Target, a calponin-homology (CH) domain-containing protein: MRLTDKTISTSLPVVDLIDAIQPGSINYDLVKTGSLSDEDKHENAKYAVSMARRIGARVYALPDDLVEVKPKMVMTVFACLMGRGMKV

Starting binder, a nanobody: QVQLAETGGGLVQPGGARTLSCAASESSFIILAMGWYRQAPGKPRELVAEILRGKGKYYGDSLKGRFTISRDNAANTVNLQMNNLAPEDTALYYCNAWVLYNLDLDQYWGQGTQVTVSS

Structure prediction before any mutation:
């Protein structure tokens, strides 16, 4: 069960989940959208992992794991964030 | 559990336009993405459009820019504006949502609304 790989590789679903857990935590001016280059995807992924950790999720995934859509790593990121959200 | 209700299907003449709407039932769930898929007889279900909670819209390759997706997060409603419809757009259109529930991210589907394009 997953979003499309194209969508996941942008890290936007992860960023959106972080904002849903802690509203206002994401600065969307820093988040790139539209037709993304590989560099844009990596910048989004770096931001997503950094912000997940800042709100207290113990994420071990690397930005490249999100960009390359490694299934187990992507699922652990969602699980870590959901576990953090459930405790709030 | 989330229920998705599609509206807006029906018979349309070639070149016509139509807006599909889908509303998710009220819930405390987090809906990360909503979108539309379609299935024509004898074909696999294909992505039409997907829109994320924050930013991001994605369209299936076959649409040629004729469709626009939009979302009202407060109302948990997604809309699909379809323009310049052609017979190949005839299909059962399904609303779809990716929902966080009880630590699981699961996909939910509506029952579908038929769009038929014929002269």
């Amino acid at each position: 069960m997953r979003l499309t790989d194209k969508t996941i590789s942008t890290s936007l679903p992860v960023v959106d989940l972080i904002d849903a857990i802690q509203p206002g935590s994401i600065n969307y001016d820093l988040v790139k959208t539209g037709s993304l280059s590989d560099e844009d995807k990596h910048e989004n992924a770096k931001y997503a992992v950094s912000m997940a950790r800042r709100i207290g999720a113990r994420v071990y995934a690397l930005p490249d794991d999100l960009v390359e859509v490694k299934p187990k790593m992507v699922m652990t990121v969602f699980a870590c964030l959901m576990g953090r959200g459930m405790k709030v | 559990q989330v229920q998705l209700a599609e509206t807006g299907g029906g018979l349309v003449q070639p070149g016509g336009a139509r807006t599909l709407s889908c509303a998710a039932s009220e819930s405390s769930f987090i809906i990360l993405a909503m979108g539309w898929y379609r299935q024509a007889p004898g074909k696999p279900r294909e992505l039409v459009a997907e829109i994320l909670r924050g930013k991001g819209k994605y369209y299936g390759d076959s649409l040629k820019g004729r469709f626009t997706i939009s979302r009202d997060n407060a109302a948990n409603t997604v809309n699909l504006q379809m323009n310049n419809l052609a017979p190949e757009d005839t299909a059962l259109y399904y609303c779809n949502a990716w929902v966080l529930y009880n630590l699981d991210l699961d996909q939910y589907w509506g029952q579908g609304t038929q769009v038929t394009v014929s002269s």

The site was largely helical. It included a hydrophobic patch around target Leu17, Phe78 and Met82, the acidic Asp16 and Asp19, and the target's N-terminal segment. All three binder CDR loops touched it. Residues are numbered sequentially along each chain, without an antibody numbering scheme.

Every structure here, and every gain, loss or tie, was computed rather than measured. Each mutant was made from the best design so far, called the reference, and compared with it.

## Mutant 1: Leu32Ile and Asp106Glu

The swaps were Leu32Ile and Asp106Glu, and the predicted hold on the target was looser. Binder Leu32, in CDR1, had rested against target Leu17, while Asp106, in CDR3, had no stable partner. Isoleucine branches nearer the backbone and may have fitted less well, but the mutant could not be placed reliably, and neither swap was tested alone.

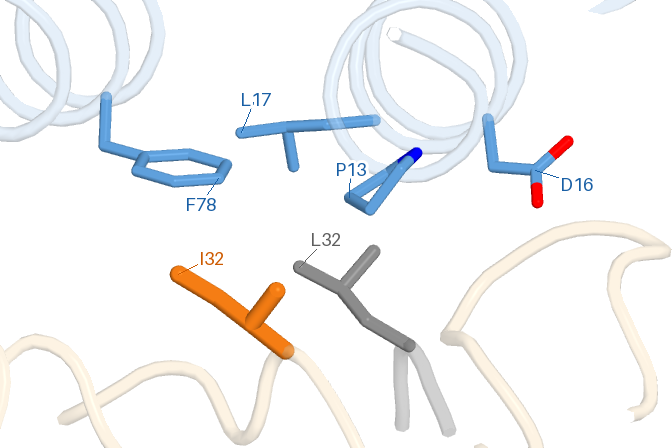
Leu32Ile near target Pro13, Asp16, Leu17 and Phe78, with the old side chain gray, the new one orange and target residues blue. Dashes in these pictures mark polar contacts in a single prediction; some don't hold up in repeat predictions, and the text doesn't count them.

## Mutant 2: Leu100Gln

Leu100Gln probably cost affinity, according to the prediction. The CDR3 leucine had lain against target Leu17 and Met82, and with glutamine no dependable binding position emerged. A polar amide was presumably ill suited to this greasy surface, which offered little to replace its hydrogen bonds with water.

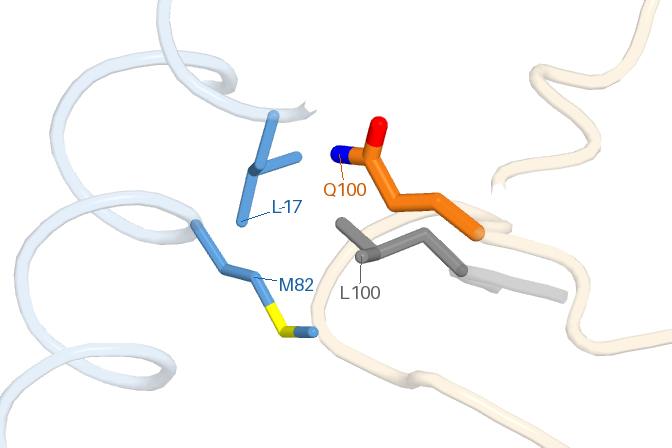
Leu100Gln with target Leu17 and Met82.

## Mutant 3: Trp98Leu

The Trp98Leu mutant was expected to bind more strongly than the reference, and it took over that role. The CDR3 tryptophan had leaned on target Met1, Arg2 and Leu3, whereas leucine met Thr4 and Pro13.

The whole binder shifted. Its Leu32 reached target Pro13 and its Tyr58 reached target Leu12 and Gly34, although its Arg53 left target Ala20. Removing the bulky ring may have let the loops settle closer to the helices.

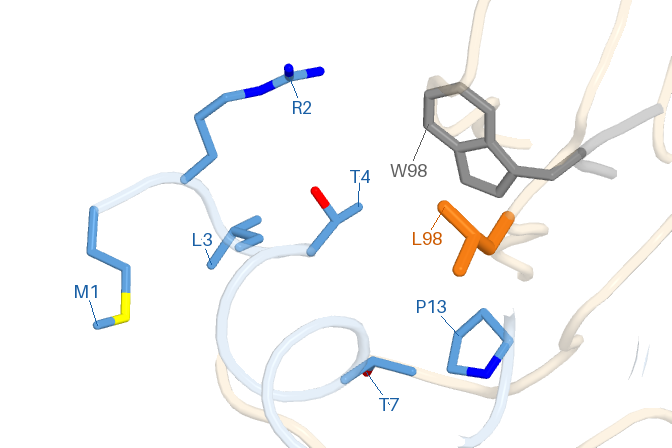
Trp98Leu with target Met1, Arg2, Leu3, Thr4, Thr7 and Pro13.

## Mutant 4: Lys57Thr

Against the reference, Lys57Thr lost on predicted affinity. This CDR2 lysine had made no lasting contact with the target, yet the mutant's placement became uncertain. The contacts did not explain the loss.

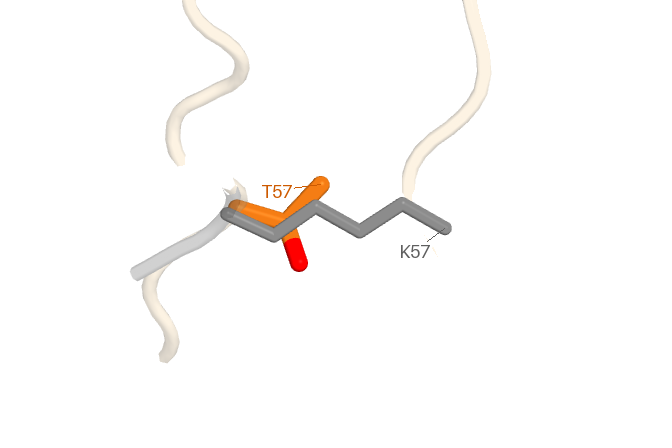
Lys57Thr, with no target residue near enough to draw.

## Mutant 5: Leu32Ile and Tyr58Gly

With Leu32Ile and Tyr58Gly, the modelled hold was far looser. Binder Leu32 had bridged target Pro13, Leu17 and Phe78, and Tyr58, in CDR2, had covered target Leu12 and Gly34. No reliable complex emerged. Reshaping one hydrophobic contact while deleting another may have been too much, though their shares could not be separated.

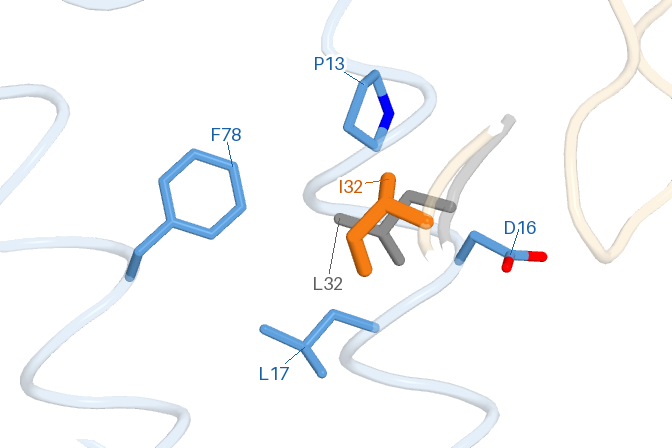
Leu32Ile with target Pro13, Asp16, Leu17 and Phe78.

## Mutant 6: Arg53Pro

The computed verdict on Arg53Pro was a large loss in affinity. This CDR2 arginine had pressed against target Asp16 and hydrogen-bonded to it through its own backbone. Proline has no backbone NH to donate and restricts loop shape, either of which could explain why the mutant found no convincing position.

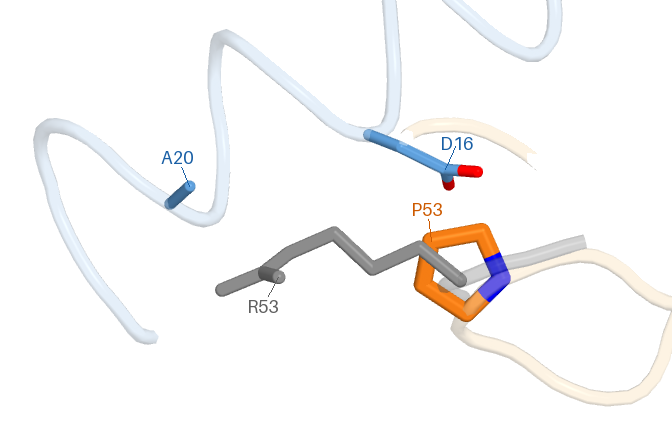
Arg53Pro laid onto the earlier design's pose, with target Asp16 and Ala20.

## Mutant 7: Ser28Asn

For Ser28Asn, expected binding was on par with the reference, which was retained. Neither side chain engaged the target steadily from this CDR1 position, so exchanging small polar residues apparently mattered little.

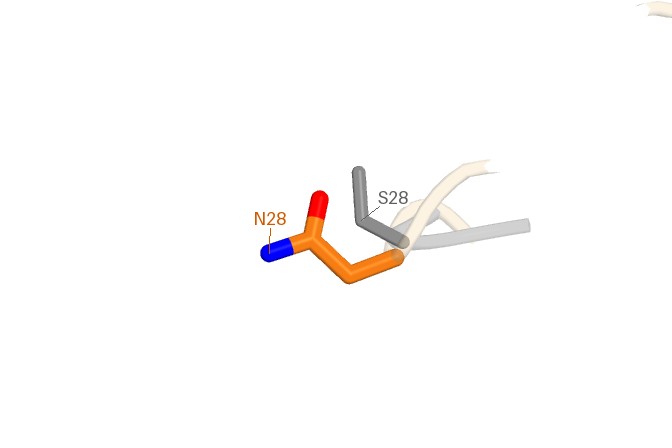
Ser28Asn, with no target residue close enough to show.

## Mutant 8: Gly54Lys and Lys55Ser

The Gly54Lys and Lys55Ser mutant won on predicted affinity and became the reference. Binder Lys54 preserved glycine's backbone hydrogen bond to target Asp16, while adding a salt bridge to Asp19 and contact with Tyr28.

Binder Lys55 had lain along target Tyr28 and Thr33, bonding to the Tyr28 backbone. Serine instead touched target Leu12 and hydrogen-bonded to Asp16 through both backbone and side chain. Together, the swaps gave CDR2 a positive charge and a hydroxyl that seemed well placed for the acidic patch.

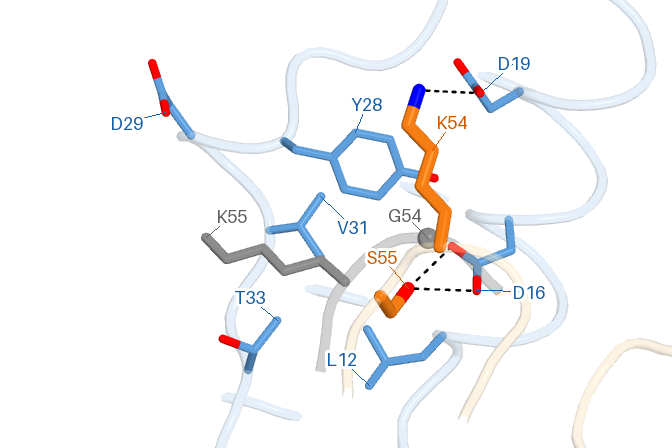
Gly54Lys and Lys55Ser near target Leu12, Asp16, Asp19, Tyr28 and Thr33.

## Mutant 9: Ser55Phe and Tyr58Asn

Ser55Phe and Tyr58Asn together loosened the predicted hold greatly. Phenylalanine met target Tyr28 but gave up serine's bonds to Asp16 and its contact with Leu12. Asparagine also left target Leu12 and only grazed Gly34. Nearby, binder Arg53 and Lys54 lost their packing against target Asp16 and Tyr28 respectively, suggesting a wider disturbance of CDR2.

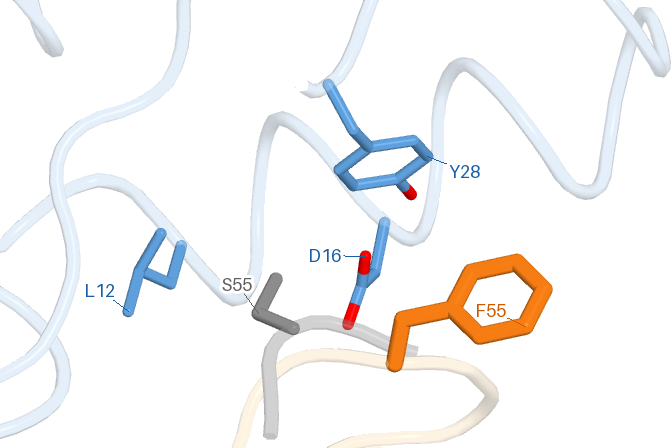
Ser55Phe with target Leu12, Asp16 and Tyr28.

## Mutant 10: Leu52Val

Leu52Val probably meant a large drop in affinity, by the computed estimate. The CDR2 leucine had sat on target Leu12 and Pro13, and the mutant could not be positioned with confidence. Valine is also hydrophobic but is a carbon shorter, so reach seemed to matter here.

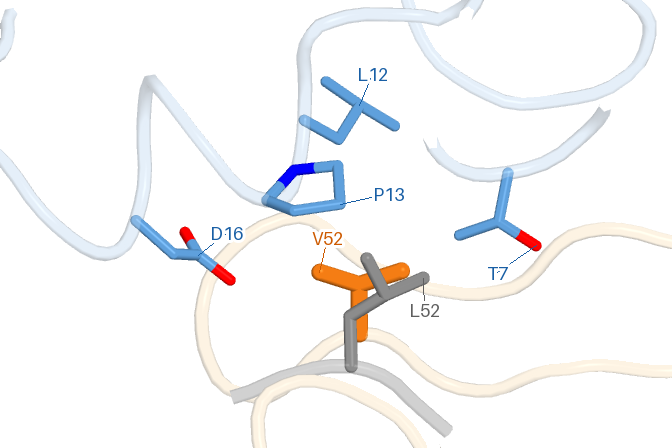
Leu52Val with target Thr7, Leu12, Pro13 and Asp16.

## Mutant 11: Tyr58Asn and Leu103Gly

With Tyr58Asn and Leu103Gly, binding was expected to be stronger, making this the new reference. Both swaps actually reduced local contact. Asn58 merely brushed target Gly34, and Gly103, in CDR3, skimmed target Met75, Ala79 and Met82, where leucine had packed against the last two.

Elsewhere, binder Lys54 gained packing with target Asp19, Ser55 with target Tyr28, and Leu105 with target Ile8. Smaller side chains may have allowed better seating overall. Since Asn58 was tolerated here, Ser55Phe became the likelier culprit in mutant 9.

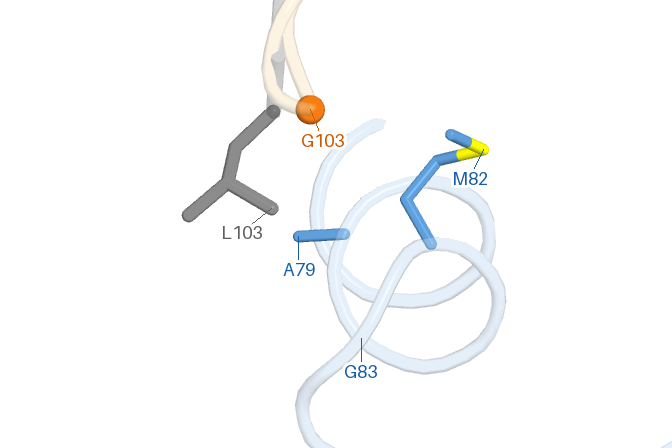
Leu103Gly with target Ala79, Met82 and Gly83.

## Mutant 12: Ser55Ile and Gln107Leu

Ser55Ile with Gln107Leu lost heavily on predicted affinity. Isoleucine lay against target Tyr28 and Thr33 without bonding to Asp16. Leucine, in CDR3, still touched target Thr4 but could not make glutamine's hydrogen bond to it.

Binder Arg45 and Trp109 also lost target Leu3, and Leu98 lost target Pro13. Binder Arg53 gained a bond to the target's Asp16 backbone and a salt bridge to Asp19, apparently too little to offset the losses.

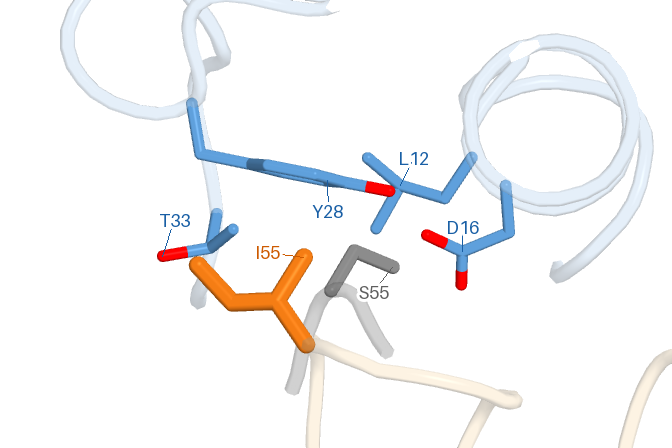
Ser55Ile with target Leu12, Asp16, Tyr28 and Thr33.

## Mutant 13: Leu52Tyr

The swap was Leu52Tyr, the modelled hold was tighter, and the mutant was carried forward. Tyrosine kept leucine's contacts with target Leu12 and Pro13 and extended to Thr7. Read alongside the valine result, this suggested a surface that rewarded a long, broad side chain.

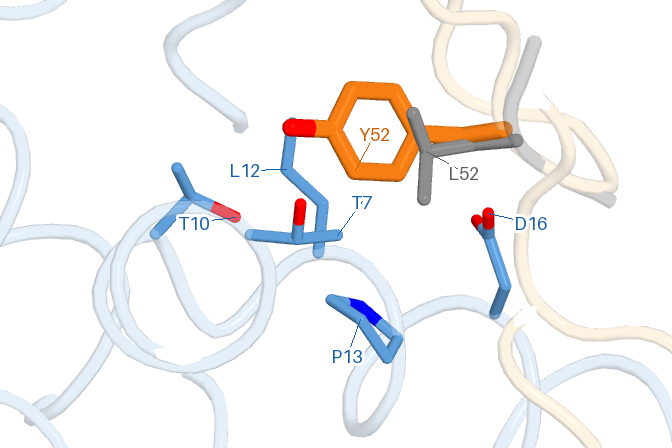
Leu52Tyr with target Thr7, Thr10, Leu12, Pro13 and Asp16.

## Mutant 14: Phe29Ser

Phe29Ser probably made no real difference to predicted affinity, and it was not kept. Neither residue had a regular target partner at this CDR1 position. Binder Asp106 lost a salt bridge to target Arg2, so that pairing apparently contributed little.

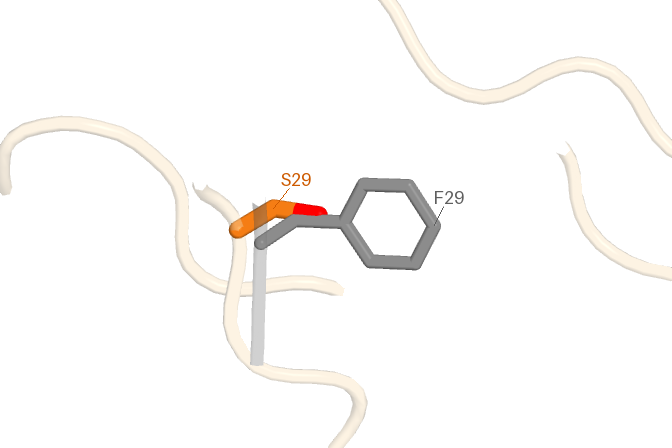
Phe29Ser, with no target residue within drawing distance.

## Mutant 15: Ser28Asn

On the current reference, Ser28Asn was expected to leave binding about level, and it was set aside. As before, the position made no sustained contact with the target.

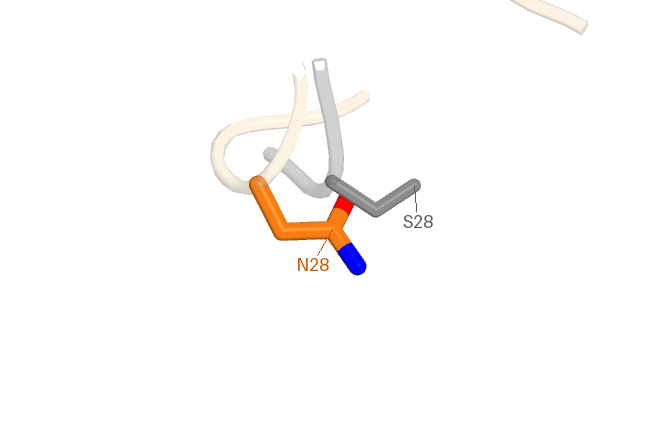
Ser28Asn, with no target residue nearby to draw.

## Mutant 16: Ile30Ser and Tyr52Ser

The Ile30Ser and Tyr52Ser mutant fell far behind on predicted affinity. Binder Ile30, in CDR1, had touched target Met82, and Tyr52 had covered target Thr7, Leu12 and Pro13. With serines, no trustworthy placement remained. This fitted the apparent need for bulk at position 52, though the CDR1 swap may also have contributed.

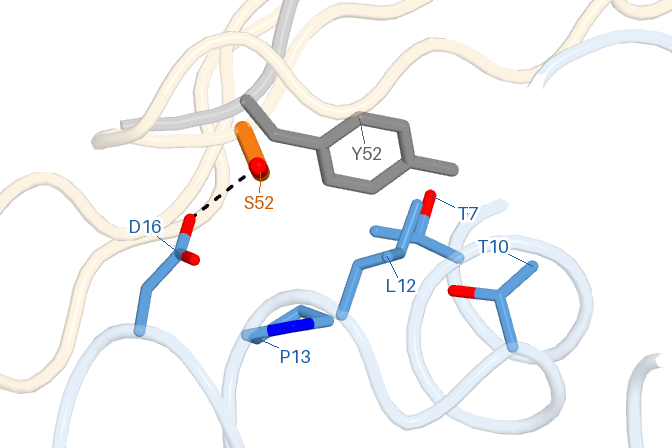
Tyr52Ser with target Thr7, Thr10, Leu12, Pro13 and Asp16.

## Mutant 17: Leu105Phe and Asp106Glu

After Leu105Phe and Asp106Glu, the computed hold was much looser. Phenylalanine retained the CDR3 leucine's contacts with target Ile8 and Phe78 but lost Met75, while glutamate dropped the salt bridge to target Arg2. That bridge had seemed dispensable in mutant 14, so a poorly fitting rigid ring was a plausible, unproven cause.

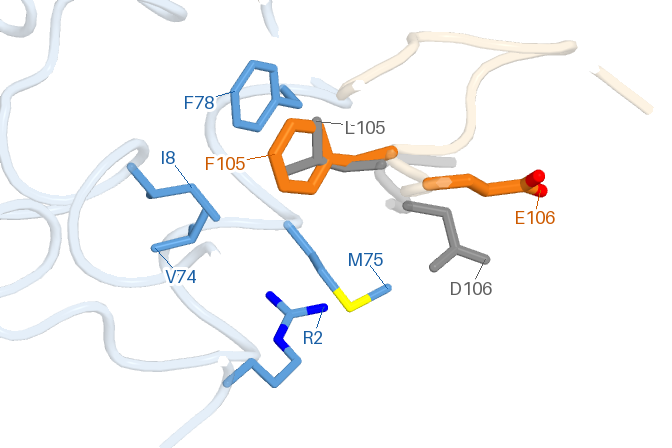
Leu105Phe and Asp106Glu with target Arg2, Ile8, Val74, Met75 and Phe78.

## Mutant 18: Ile30Phe, Tyr52Leu, Ser55Val and Gln107Glu

Combining Ile30Phe, Tyr52Leu, Ser55Val and Gln107Glu probably cost a great deal of affinity, the modelling suggested. Binder Phe30 traded target Met82 for Leu17 and Ala20. Leu52 touched the same residues as tyrosine but undid an earlier gain. Glu107 hydrogen-bonded to target Thr4 and the Leu3 and Thr4 backbone, while Asp106 lost target Arg2.

Val55, like phenylalanine and isoleucine before it, met target Tyr28 and abandoned Asp16. That recurring loss made it a suspect, though no swap was isolated.

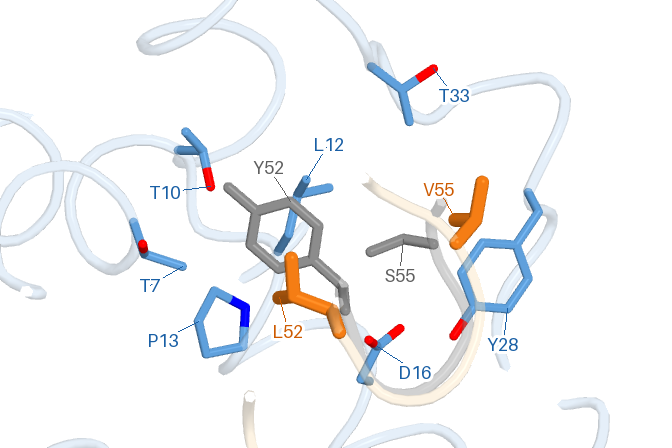
Tyr52Leu and Ser55Val near target Thr7, Leu12, Pro13, Asp16, Tyr28 and Thr33.

## Mutant 19: Ile30Leu, Lys57Thr, Leu100Ile and Gln107Glu

With Ile30Leu, Lys57Thr, Leu100Ile and Gln107Glu, expected binding was stronger, and all four were kept. Glu107 added a salt bridge to target Arg2 and a hydrogen bond to Thr4. Ile100 preserved the hydrophobic contacts with target Leu17, Phe78 and Met82, and binder Leu32 gained target Leu17.

Leu30 left target Met82 and scarcely reached Leu17 and Ala20. Thr57, unfavorable alone earlier, grazed target Gly34 just as lysine had. Binder Tyr37, Ser55 and Leu105 lost contact with target Leu3, Tyr28 and Ile8 respectively. The new polar contacts offered a plausible explanation, but the gain belonged to the combination.

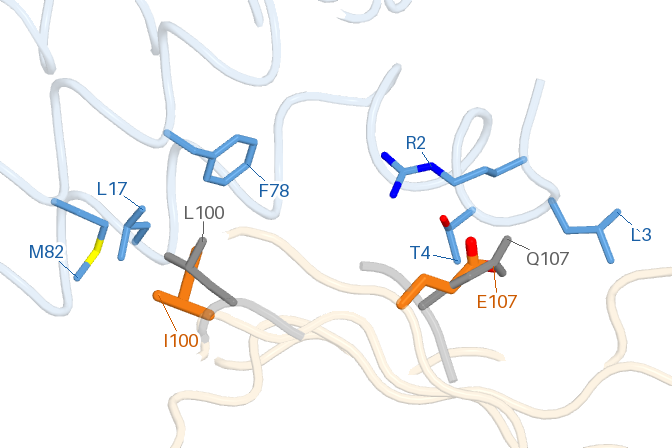
Leu100Ile and Gln107Glu with target Arg2, Leu3, Thr4, Leu17, Phe78 and Met82.

## What the target wanted

Mutant 19 was the best design overall, with a confidently modelled interface and predicted binding far stronger than the starting nanobody's.

Final sequence: QVQLAETGGGLVQPGGARTLSCAASESSFLILAMGWYRQAPGKPRELVAEIYRKSGTNYGDSLKGRFTISRDNAANTVNLQMNNLAPEDTALYYCNALVIYNGDLDEYWGQGTQVTVSS

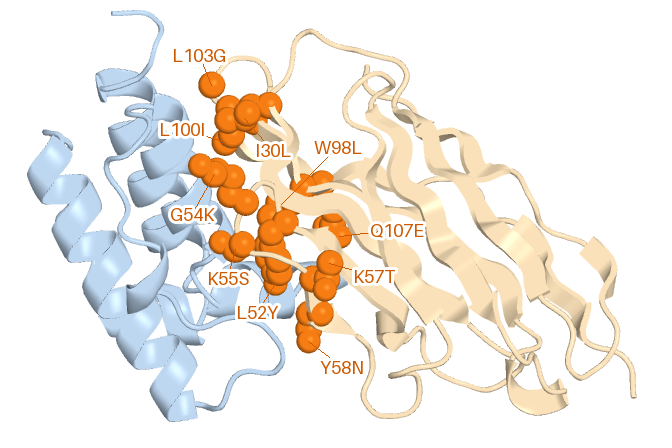
The final complex, with the target pale blue, the binder pale orange and side chains that differ from the start as orange spheres.

The predictions favored aliphatic side chains on the hydrophobic surface: binder Leu32, Leu98, Ile100 and Leu105 together covered target Ile8, Pro13, Leu17, Phe78 and Met82. Binder position 52 did best with a broad tyrosine across target Thr7, Leu12 and Pro13.

Around the target's charges, they favored complementary polar groups. The backbone of binder residues 53 to 55 and the Ser55 hydroxyl engaged target Asp16, Lys54 paired with target Asp19, and Glu107 met target Arg2 and Thr4. Binder Glu50 bonded to target Thr7, and framework Arg45 and Trp109 flanked target Leu3, though these three were never varied.

The predictions argued against a short side chain at binder position 52, proline at 53, tryptophan at 98 and glutamine at 100. Less certainly, because they came only in combinations, they disfavored hydrophobic residues at 55, isoleucine at 32 and phenylalanine at 105.